# Fitting a nanobody to the exposed strands of PqqD

Coenzyme PQQ synthesis protein D (PqqD) from Actinomycetes presents a mixed chemical problem: β-strands carrying both greasy and polar side chains, with helices alongside. A binder must cover the nonpolar patches while replacing the hydrogen bonds that polar groups lose when water leaves.

Target sequence: METFLRSELELAVTEYGAVLLDLRDGQYWQLSRTAARVVQALRDGRGRDGAVADLTSHFDVAVERARQDVDTLLDELRSAGLAVR

Starting nanobody: QVQLVESGGGSVQAGGSLRLSCAASGSTSNLLIMGWFRQAPGKEREGVAALVVAIDSAYYANSVKGRFTVSLDNAKNTVYLQMNSLKPEDTALYYCAAVKMRDGYTHRPKRFAYWGQGTQVTVSA

Predicted structure:
């Protein structure tokens, strides 16, 4: 089961993370670097496994920790209404 | 605190152009997003264009893509909205808005914190 971002969101990647922007409604979310990578993987259609790969590739984290971090963030995105199943 | 002052509104015939300006003053060193919103009579306020300041990247509502351009003059702390090929549907009160950078990521959506008083744009058929 893949999690997808709401289609109307704009993603702006920065040096220190990212901004998700819902321009229509004037809402925004400020993301950490790790959250930005996860969101990028979801937006690219690479799913949970792609997000885990991105974290292990770009940060000094073990695979099992990366899985936990991705799963936690996915739950947070769903709870905030930023992602659909 | 950030103060935003819009200018450049007016009346124009369909097909015409206008350039809006928004001068920012106060504590402007950590602005994250500057943008333009509009509200037509009887409608909810909607986002038109926004610029993520640190990367100078612009984003647009589908209804204005290809016609409007947002830009920033860092030396003047001024954001502009160039509006070309204007249509009667673009008639609205246009607001400049801004947000400051925060620590960490958010668990809830946040709204823009700083708003100007608005400048009227009227496009005749």
């Amino acid at each position: 089961m893949e999690t997808f971002l709401r289609s109307e969101l704009e993603l702006a990647v920065t040096e220190y993370g990212a901004v998700l922007l819902d321009l229509r409604d004037g809402q925004y979310w400020q993301l950490s670097r790790t959250a930005a990578r996860v969101v990028q993987a979801l937006r690219d259609g690479r799913g949970r496994d792609g997000a885990v790969a991105d974290l292990t590739s770009h940060f000094d984290v073990a695979v099992e920790r990366a899985r936990q971090d991705v799963d936690t963030l996915l739950d947070e995105l769903r709870s905030a209404g930023l992602a659909v199943r | 605190q950030v103060q935003l002052v819009e200018s450049g509104g007016g009346s124009v015939q369909a097909g015409g152009s206008l350039r809006l300006s928004c001068a920012a003053s106060g504590s402007t060193s950590n602005l994250l997003i500057m943008g333009w919103f509009r509200q037509a009579p009887g409608k909810e306020r909607e986002g038109v264009a926004a610029l993520v300041v640190a990367i100078d990247s612009a984003y647009y509502a589908n209804s204005v893509k290809g016609r409007f351009t947002v830009s920033l003059d860092n030396a003047k702390n001024t954001v502009y909205l160039q509006m070309n090929s204007l249509k009667p549907e673009d008639t609205a009160l246009y607001y400049c808005a801004a947000v400051k950078m925060r620590d960490g990521y958010t668990h809830r959506p946040k709204r823009f914190a700083y708003w100007g008083q608005g400048t009227q744009v009227t496009v005749s058929a």

All structures and binding outcomes here are computed predictions, not measurements. Numbering runs sequentially along each chain, without an antibody scheme. Mutations are always in the binder, and each trial is compared with the reference, the best design so far.

## CDR2 and its neighbouring loops

Q: Trial 1 changes I to V at position 55, Y to N at 59, T to I at 106 and F to H at 112. The old residues meet target A12 and T14, E10 and A12, the Q30 backbone, and L21 and G26, respectively. Would the complex be more or less stable?

A: Much less stable, by prediction. No reliable pose emerges, so the loss cannot be traced to any one mutation.

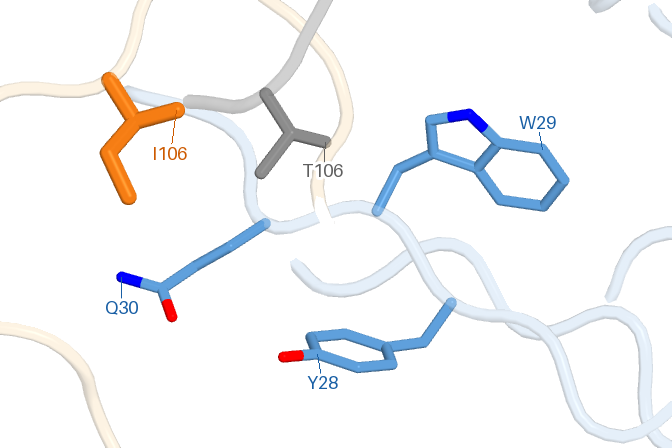
T to I at 106, overlaid on the earlier pose near target Y28, W29 and Q30, with the old side chain gray, the new one orange and the target blue. Dashes in these pictures mark polar contacts in a single prediction; the text counts only contacts that most of the models share.

Q: Trial 2 changes L to Y at position 32, which touches target V19, Y28 and Q30, and Y to L at 59, which touches target E10 and A12. Is this worth keeping?

A: No, predicted binding declines. Y32 loses target Y28, and although L59 adds target L21, binder V52 and I55 both leave target A12. CDR2 may be sitting less snugly.

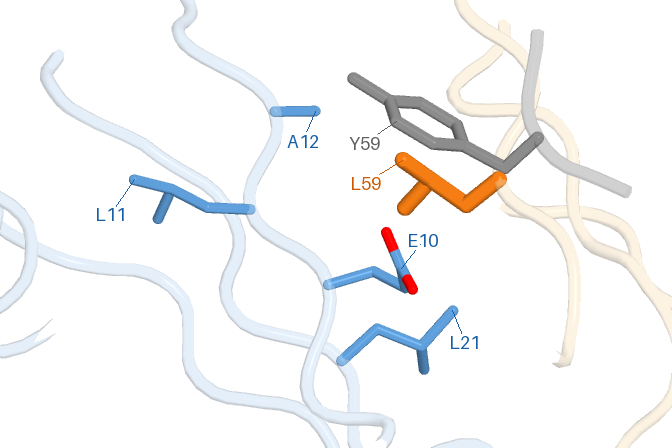
Y to L at 59, with target E10, L11, A12 and L21.

Q: Trial 3 changes G to N at position 104, whose backbone hydrogen-bonds to target Q30, and P to G at 109, which rests against target Q27 and W29. What happens to affinity?

A: Predicted affinity rises, and this becomes the reference. Both new residues only graze the target, so contacts explain little. Replacing the rigid proline may let CDR3 settle better, but neither mutation is tested alone.

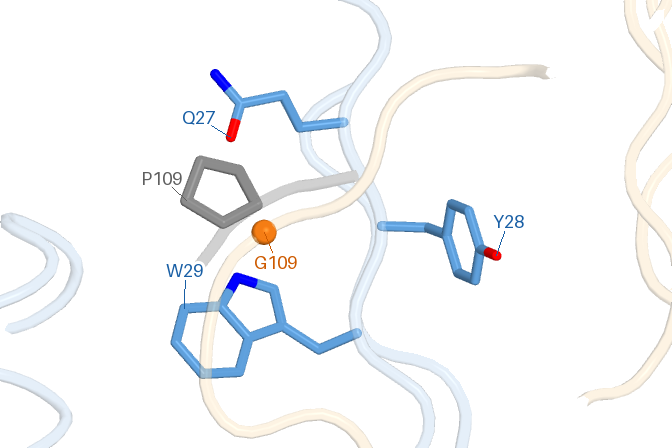
P to G at 109, with target Q27, Y28 and W29.

Q: Trial 4 changes L to P at position 32, A to S at 50, Y to F at 59 and R to K at 111. L32 touches target V19 and Y28, while A50 grazes target L21 and L23. Y59 and R111 hydrogen-bond to the backbone of target L11 and D25, respectively. A better or a worse binder?

A: A far worse one, as modelled. P32 makes no lasting contact, S50 still only grazes, and both hydrogen bonds vanish, F59 lacking the hydroxyl and K111 the guanidinium group. Binder I33 and I55 also lose contacts, so the damage is probably shared.

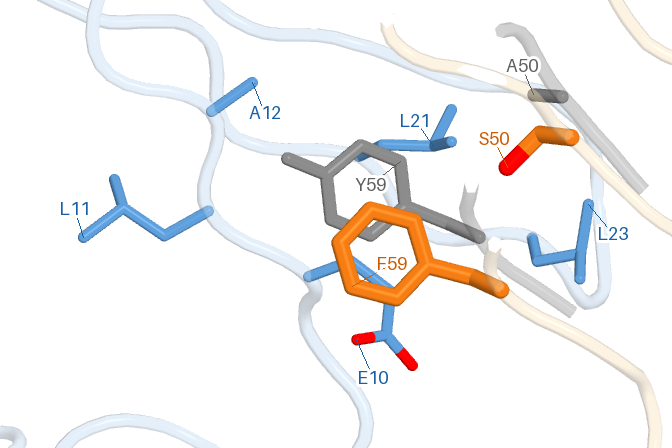
Y to F at 59 and A to S at 50, with target E10, L11, A12, L21 and L23.

## CDR3 along the strand and helix

Q: Trial 5 changes H to I at position 107, which brushes target W29 and E76, and K to G at 110, which lies against target Y28 and pairs with its backbone. Is this likely to be harmful?

A: No, it is predicted to help, and both mutations enter the reference. I107 nestles against target L31, E76 and L77, while G110 keeps the backbone bond. Binder T106 switches its backbone pairing from target Q30 to S32. A nonpolar side chain between leucines plausibly contributes, though the glycine may too.

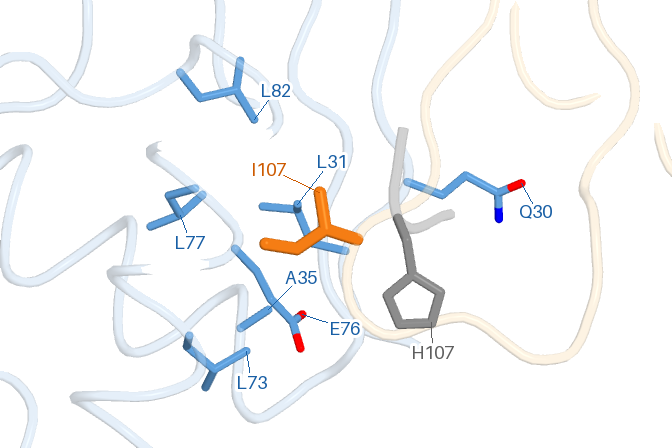
H to I at 107, with target L31, L73, E76 and L77.

Q: Trial 6 changes L to N at position 32, which covers target V19, Y28 and Q30, and R to I at 102, which hydrogen-bonds to target Y28 and Q30. Keep or toss?

A: Toss; predicted binding worsens. N32 hydrogen-bonds to target Y16 and Q30 but leaves V19 and Y28, and I102 trades its bond to target Y28 for packing. The new polar contacts may not repay what is lost.

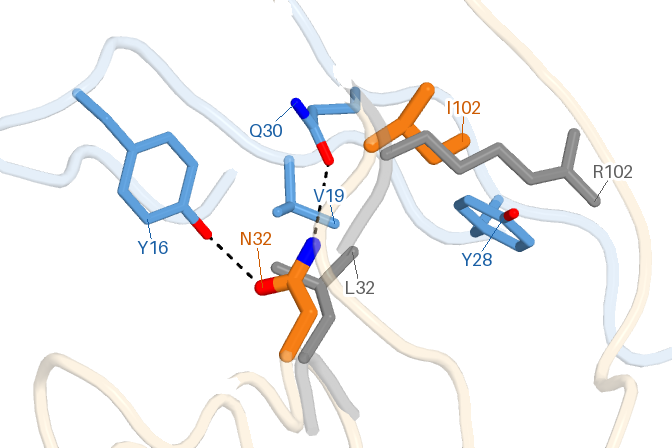
L to N at 32 and R to I at 102, with target Y16, V19, Y28 and Q30.

Q: Trial 7 changes M to F at position 101, next to target Y16, and T to E at 106, which touches target L73 and pairs with the S32 backbone. More or less stable?

A: About equally stable in the prediction, so the reference stays. F101 adds target Q30 and E106 gains a hydrogen bond to target S32. Binder Y105 loses its contacts, perhaps offsetting these gains.

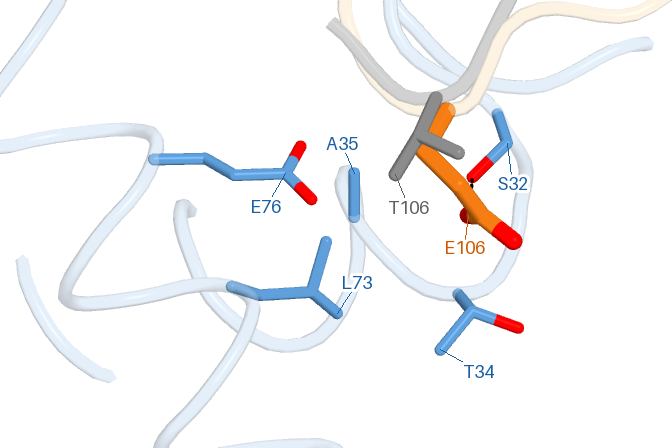
T to E at 106, with target S32, T34 and L73.

Q: Trial 8 changes A to D at position 54, which has no lasting contact, and R to Y at 108, which pairs with the backbone of target Q30. Is this worth adopting?

A: Not especially; predicted binding barely changes. D54 skims target T14 and Y16, and Y108 adds contact with target Y28. The backbone pairing survives, as it can with many side chains.

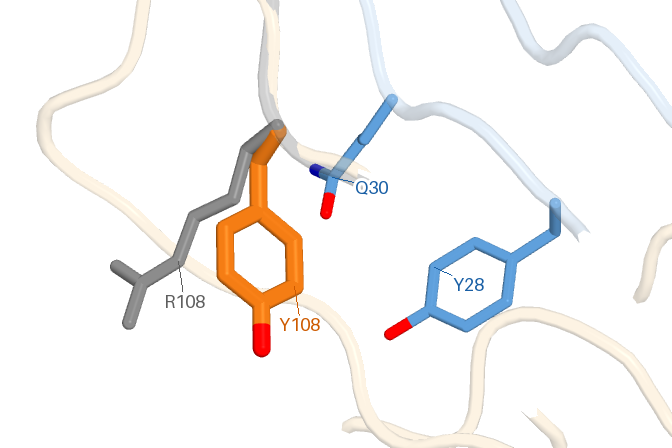
R to Y at 108, with target Y28 and Q30.

Q: Trial 9 changes T to N at position 106, beside target S32 and L73, and R to K at 111, which touches target Q27 and bonds to the D25 backbone. What happens to affinity?

A: Predicted affinity holds steady, and the reference stands. N106 gains a hydrogen bond to target S32, while K111 loses the one to target D25. The two may cancel, or both may matter little.

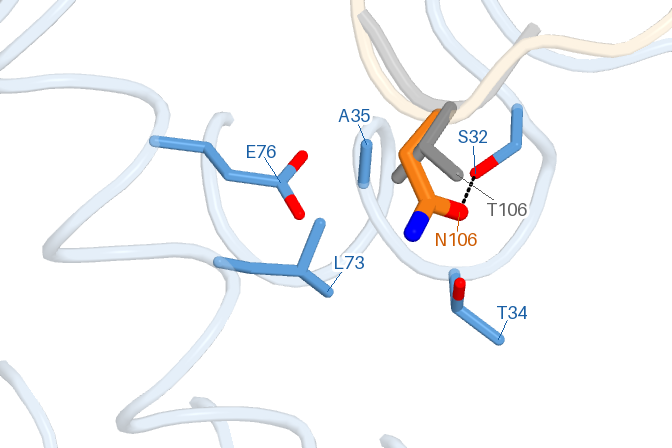
T to N at 106, with target S32, T34 and L73.

## The sheet face and the leucine patch

Q: Trial 10 changes I to A at position 33, I to F at 55, Y to E at 59 and I to Y at 107. The old residues touch target V19 and Y28, A12 and T14, E10 and A12, and L31, E76 and L77, respectively. Better or worse?

A: Far worse, by prediction, with no dependable pose. Repulsion between binder E59 and target E10 is conceivable, but so is disrupted packing at the other positions.

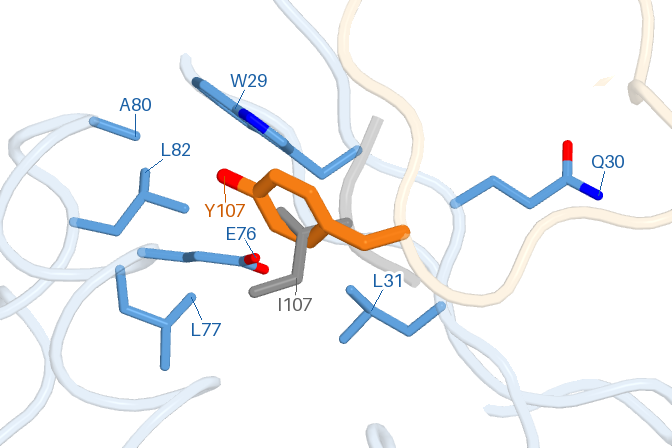
I to Y at 107, with target W29, L31, E76 and L77.

Q: Trial 11 changes V to T at position 52, against target A12, and R to I at 108, paired with the backbone of target Q30. Is harm likely?

A: Yes, binding is expected to suffer. Both contacts persist, so they do not explain the decline. One possible cost is threonine's hydroxyl beside a nonpolar alanine.

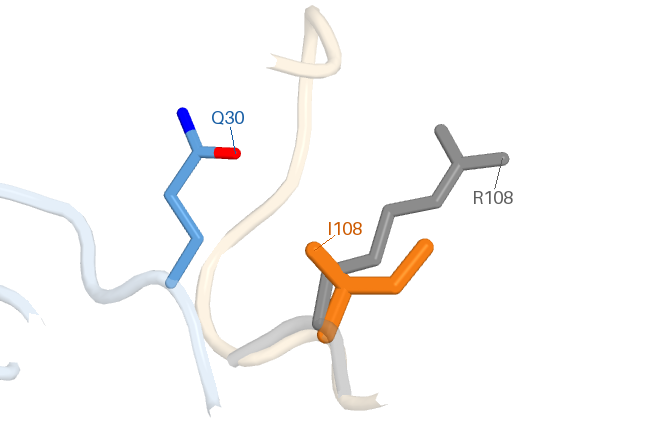
R to I at 108, with target Q30.

Q: Trial 12 changes I to T at position 55, which touches target A12 and T14, and again R to Y at 108, opposite target Q30. Keep or toss?

A: Either; predicted binding is essentially unaffected, and the reference stays. T55 holds target T14 but loses A12, while Y108 again reaches target Y28. A smaller residue at 55 seems tolerable in this pairing.

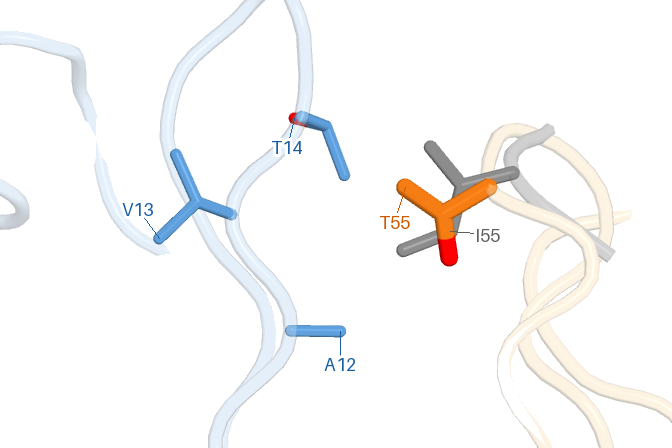
I to T at 55, with target A12, V13 and T14.

Q: Trial 13 changes A to S at position 54, M to R at 101, I to H at 107 and A to E at 113. A54 and A113 lack lasting contacts, M101 touches target Y16, and I107 meets target L31, E76 and L77. More or less stable?

A: Less stable, as computed. S54 and R101 touch target Y16 and E113 skims target Y28, but H107 abandons the leucines for target W29. This fits trial 5, although the other mutations could contribute.

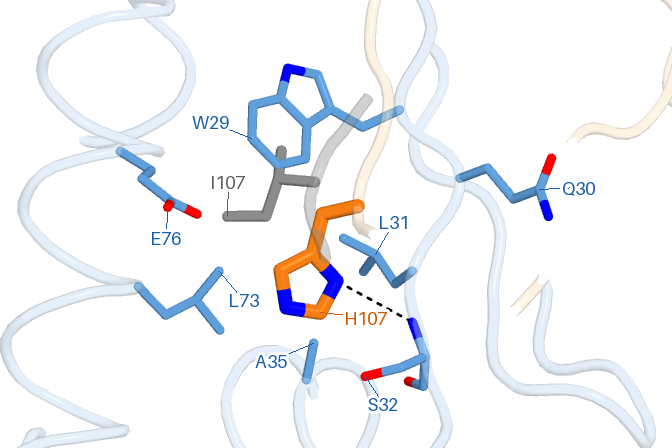
I to H at 107, with target W29, L31, L73 and E76.

Q: Trial 14 changes L to F at position 32, over target V19, Y28 and Q30, and V to I at 99, also against target Y28. Is this worth keeping?

A: No, modelled binding declines. I99 retains target Y28, but F32 and binder I33 both lose it. As with tyrosine in trial 2, a ring at 32 may fit this cluster poorly.

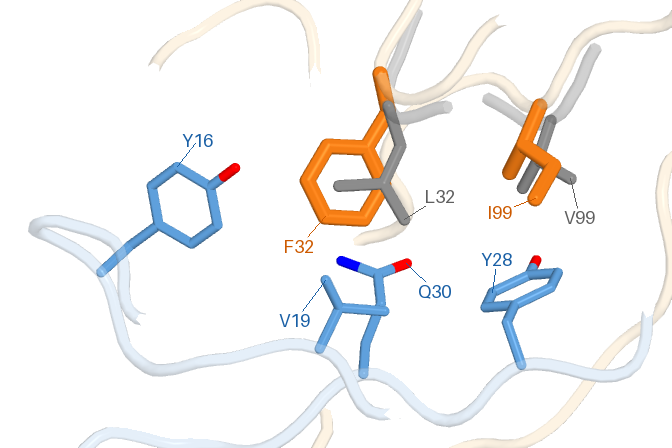
L to F at 32 and V to I at 99, with target Y16, V19, Y28 and Q30.

Q: Trial 15 changes Y to M at position 59, against target E10 and A12, and V to M at 99, against target Y28. What happens to affinity?

A: Predicted affinity falls. M59 exchanges target A12 for L21, and although M99 keeps target Y28, binder L32 loses it. Binder G47 also drops its backbone bond to target R24. The flexible methionines may support their neighbours less well.

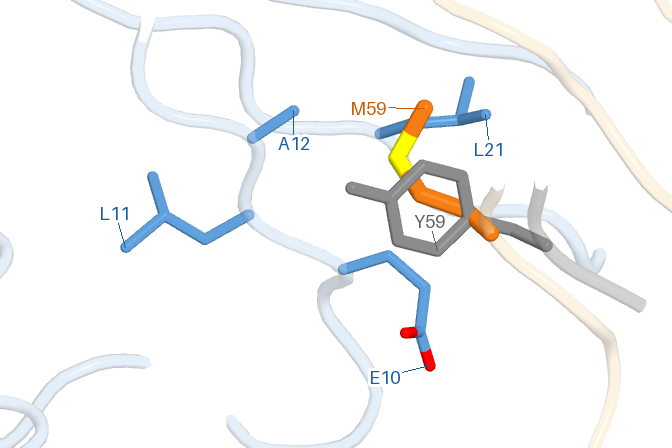
Y to M at 59, with target E10, L11, A12 and L21.

Q: Trial 16 changes I to F at position 107, against target L31, E76 and L77, and G to N at 109, which brushes target Y28 and W29. Better or worse?

A: Worse, in the prediction. F107 additionally reaches target W29, L73, A80 and L82, and N109 bonds to the backbone of target Y28. These added contacts do not explain a decline; the bulkier ring or the lost glycine may strain the loop.

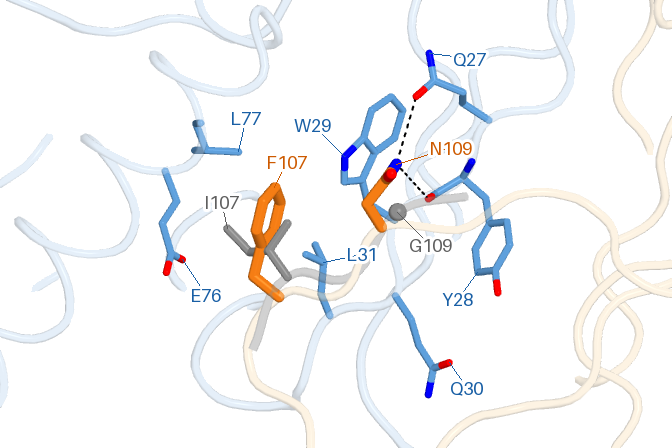
I to F at 107 and G to N at 109, with target Y28, W29, L31, E76 and L77.

Q: Trial 17 changes A to Q at position 50, M to F at 101, T to E at 106 and R to Y at 108. The old residues lie by target L21 and L23, Y16, S32 and L73, and Q30, respectively. Is this likely to be harmful?

A: No, it is predicted to be beneficial, and all four enter the reference. Q50 and binder Y59 now both press against target L21 and L23, while F101, E106 and Y108 repeat their earlier added contacts. Those three appeared in neutral trials, which suggests a role for Q50, but they may also work better together.

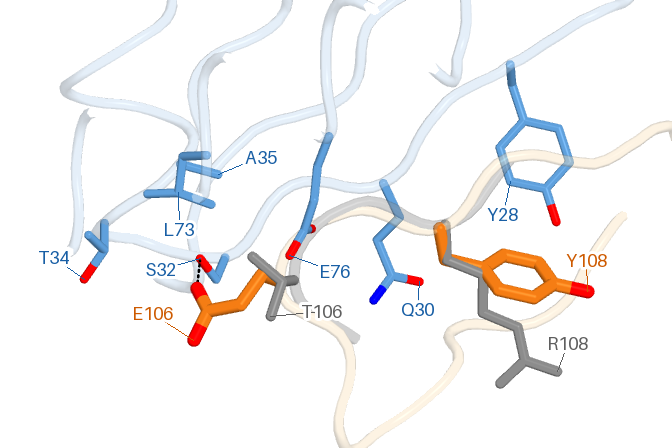
T to E at 106 and R to Y at 108, with target Y28, Q30, S32 and L73.

## The whole interface

The best design is that of trial 17, which carries forward the mutations of trials 3 and 5. It has a confidently modelled interface and is predicted to bind far better than the start.

Final sequence: QVQLVESGGGSVQAGGSLRLSCAASGSTSNLLIMGWFRQAPGKEREGVAQLVVAIDSAYYANSVKGRFTVSLDNAKNTVYLQMNSLKPEDTALYYCAAVKFRDNYEIYGGRFAYWGQGTQVTVSA

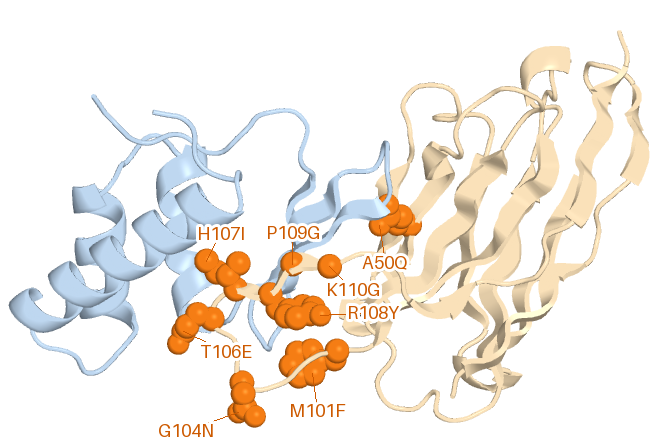
The final complex, with the target pale blue, the binder pale orange and the changed side chains as orange spheres.

The predictions favor a CDR3 that pairs backbone to backbone with target S32, Q30 and Y28 through binder positions 106, 108 and 110. The best design has glycines at 109 and 110, polar glutamate at 106, aromatic rings at 101 and 108, and R111 in a salt bridge with target D25. At 107, the preference appears to be for a medium-sized aliphatic side chain against target L31, L73 and L77.

On the sheet face, the predictions favor aliphatic L32, I33 and V99 around target Y28, V52 against target A12, and Q50 with Y59 over target L21 and L23. They argue against replacing L32 or Y59, putting rings at 107, or adding bulk at 99. Because the mutations always come in groups, each of these preferences remains an inference.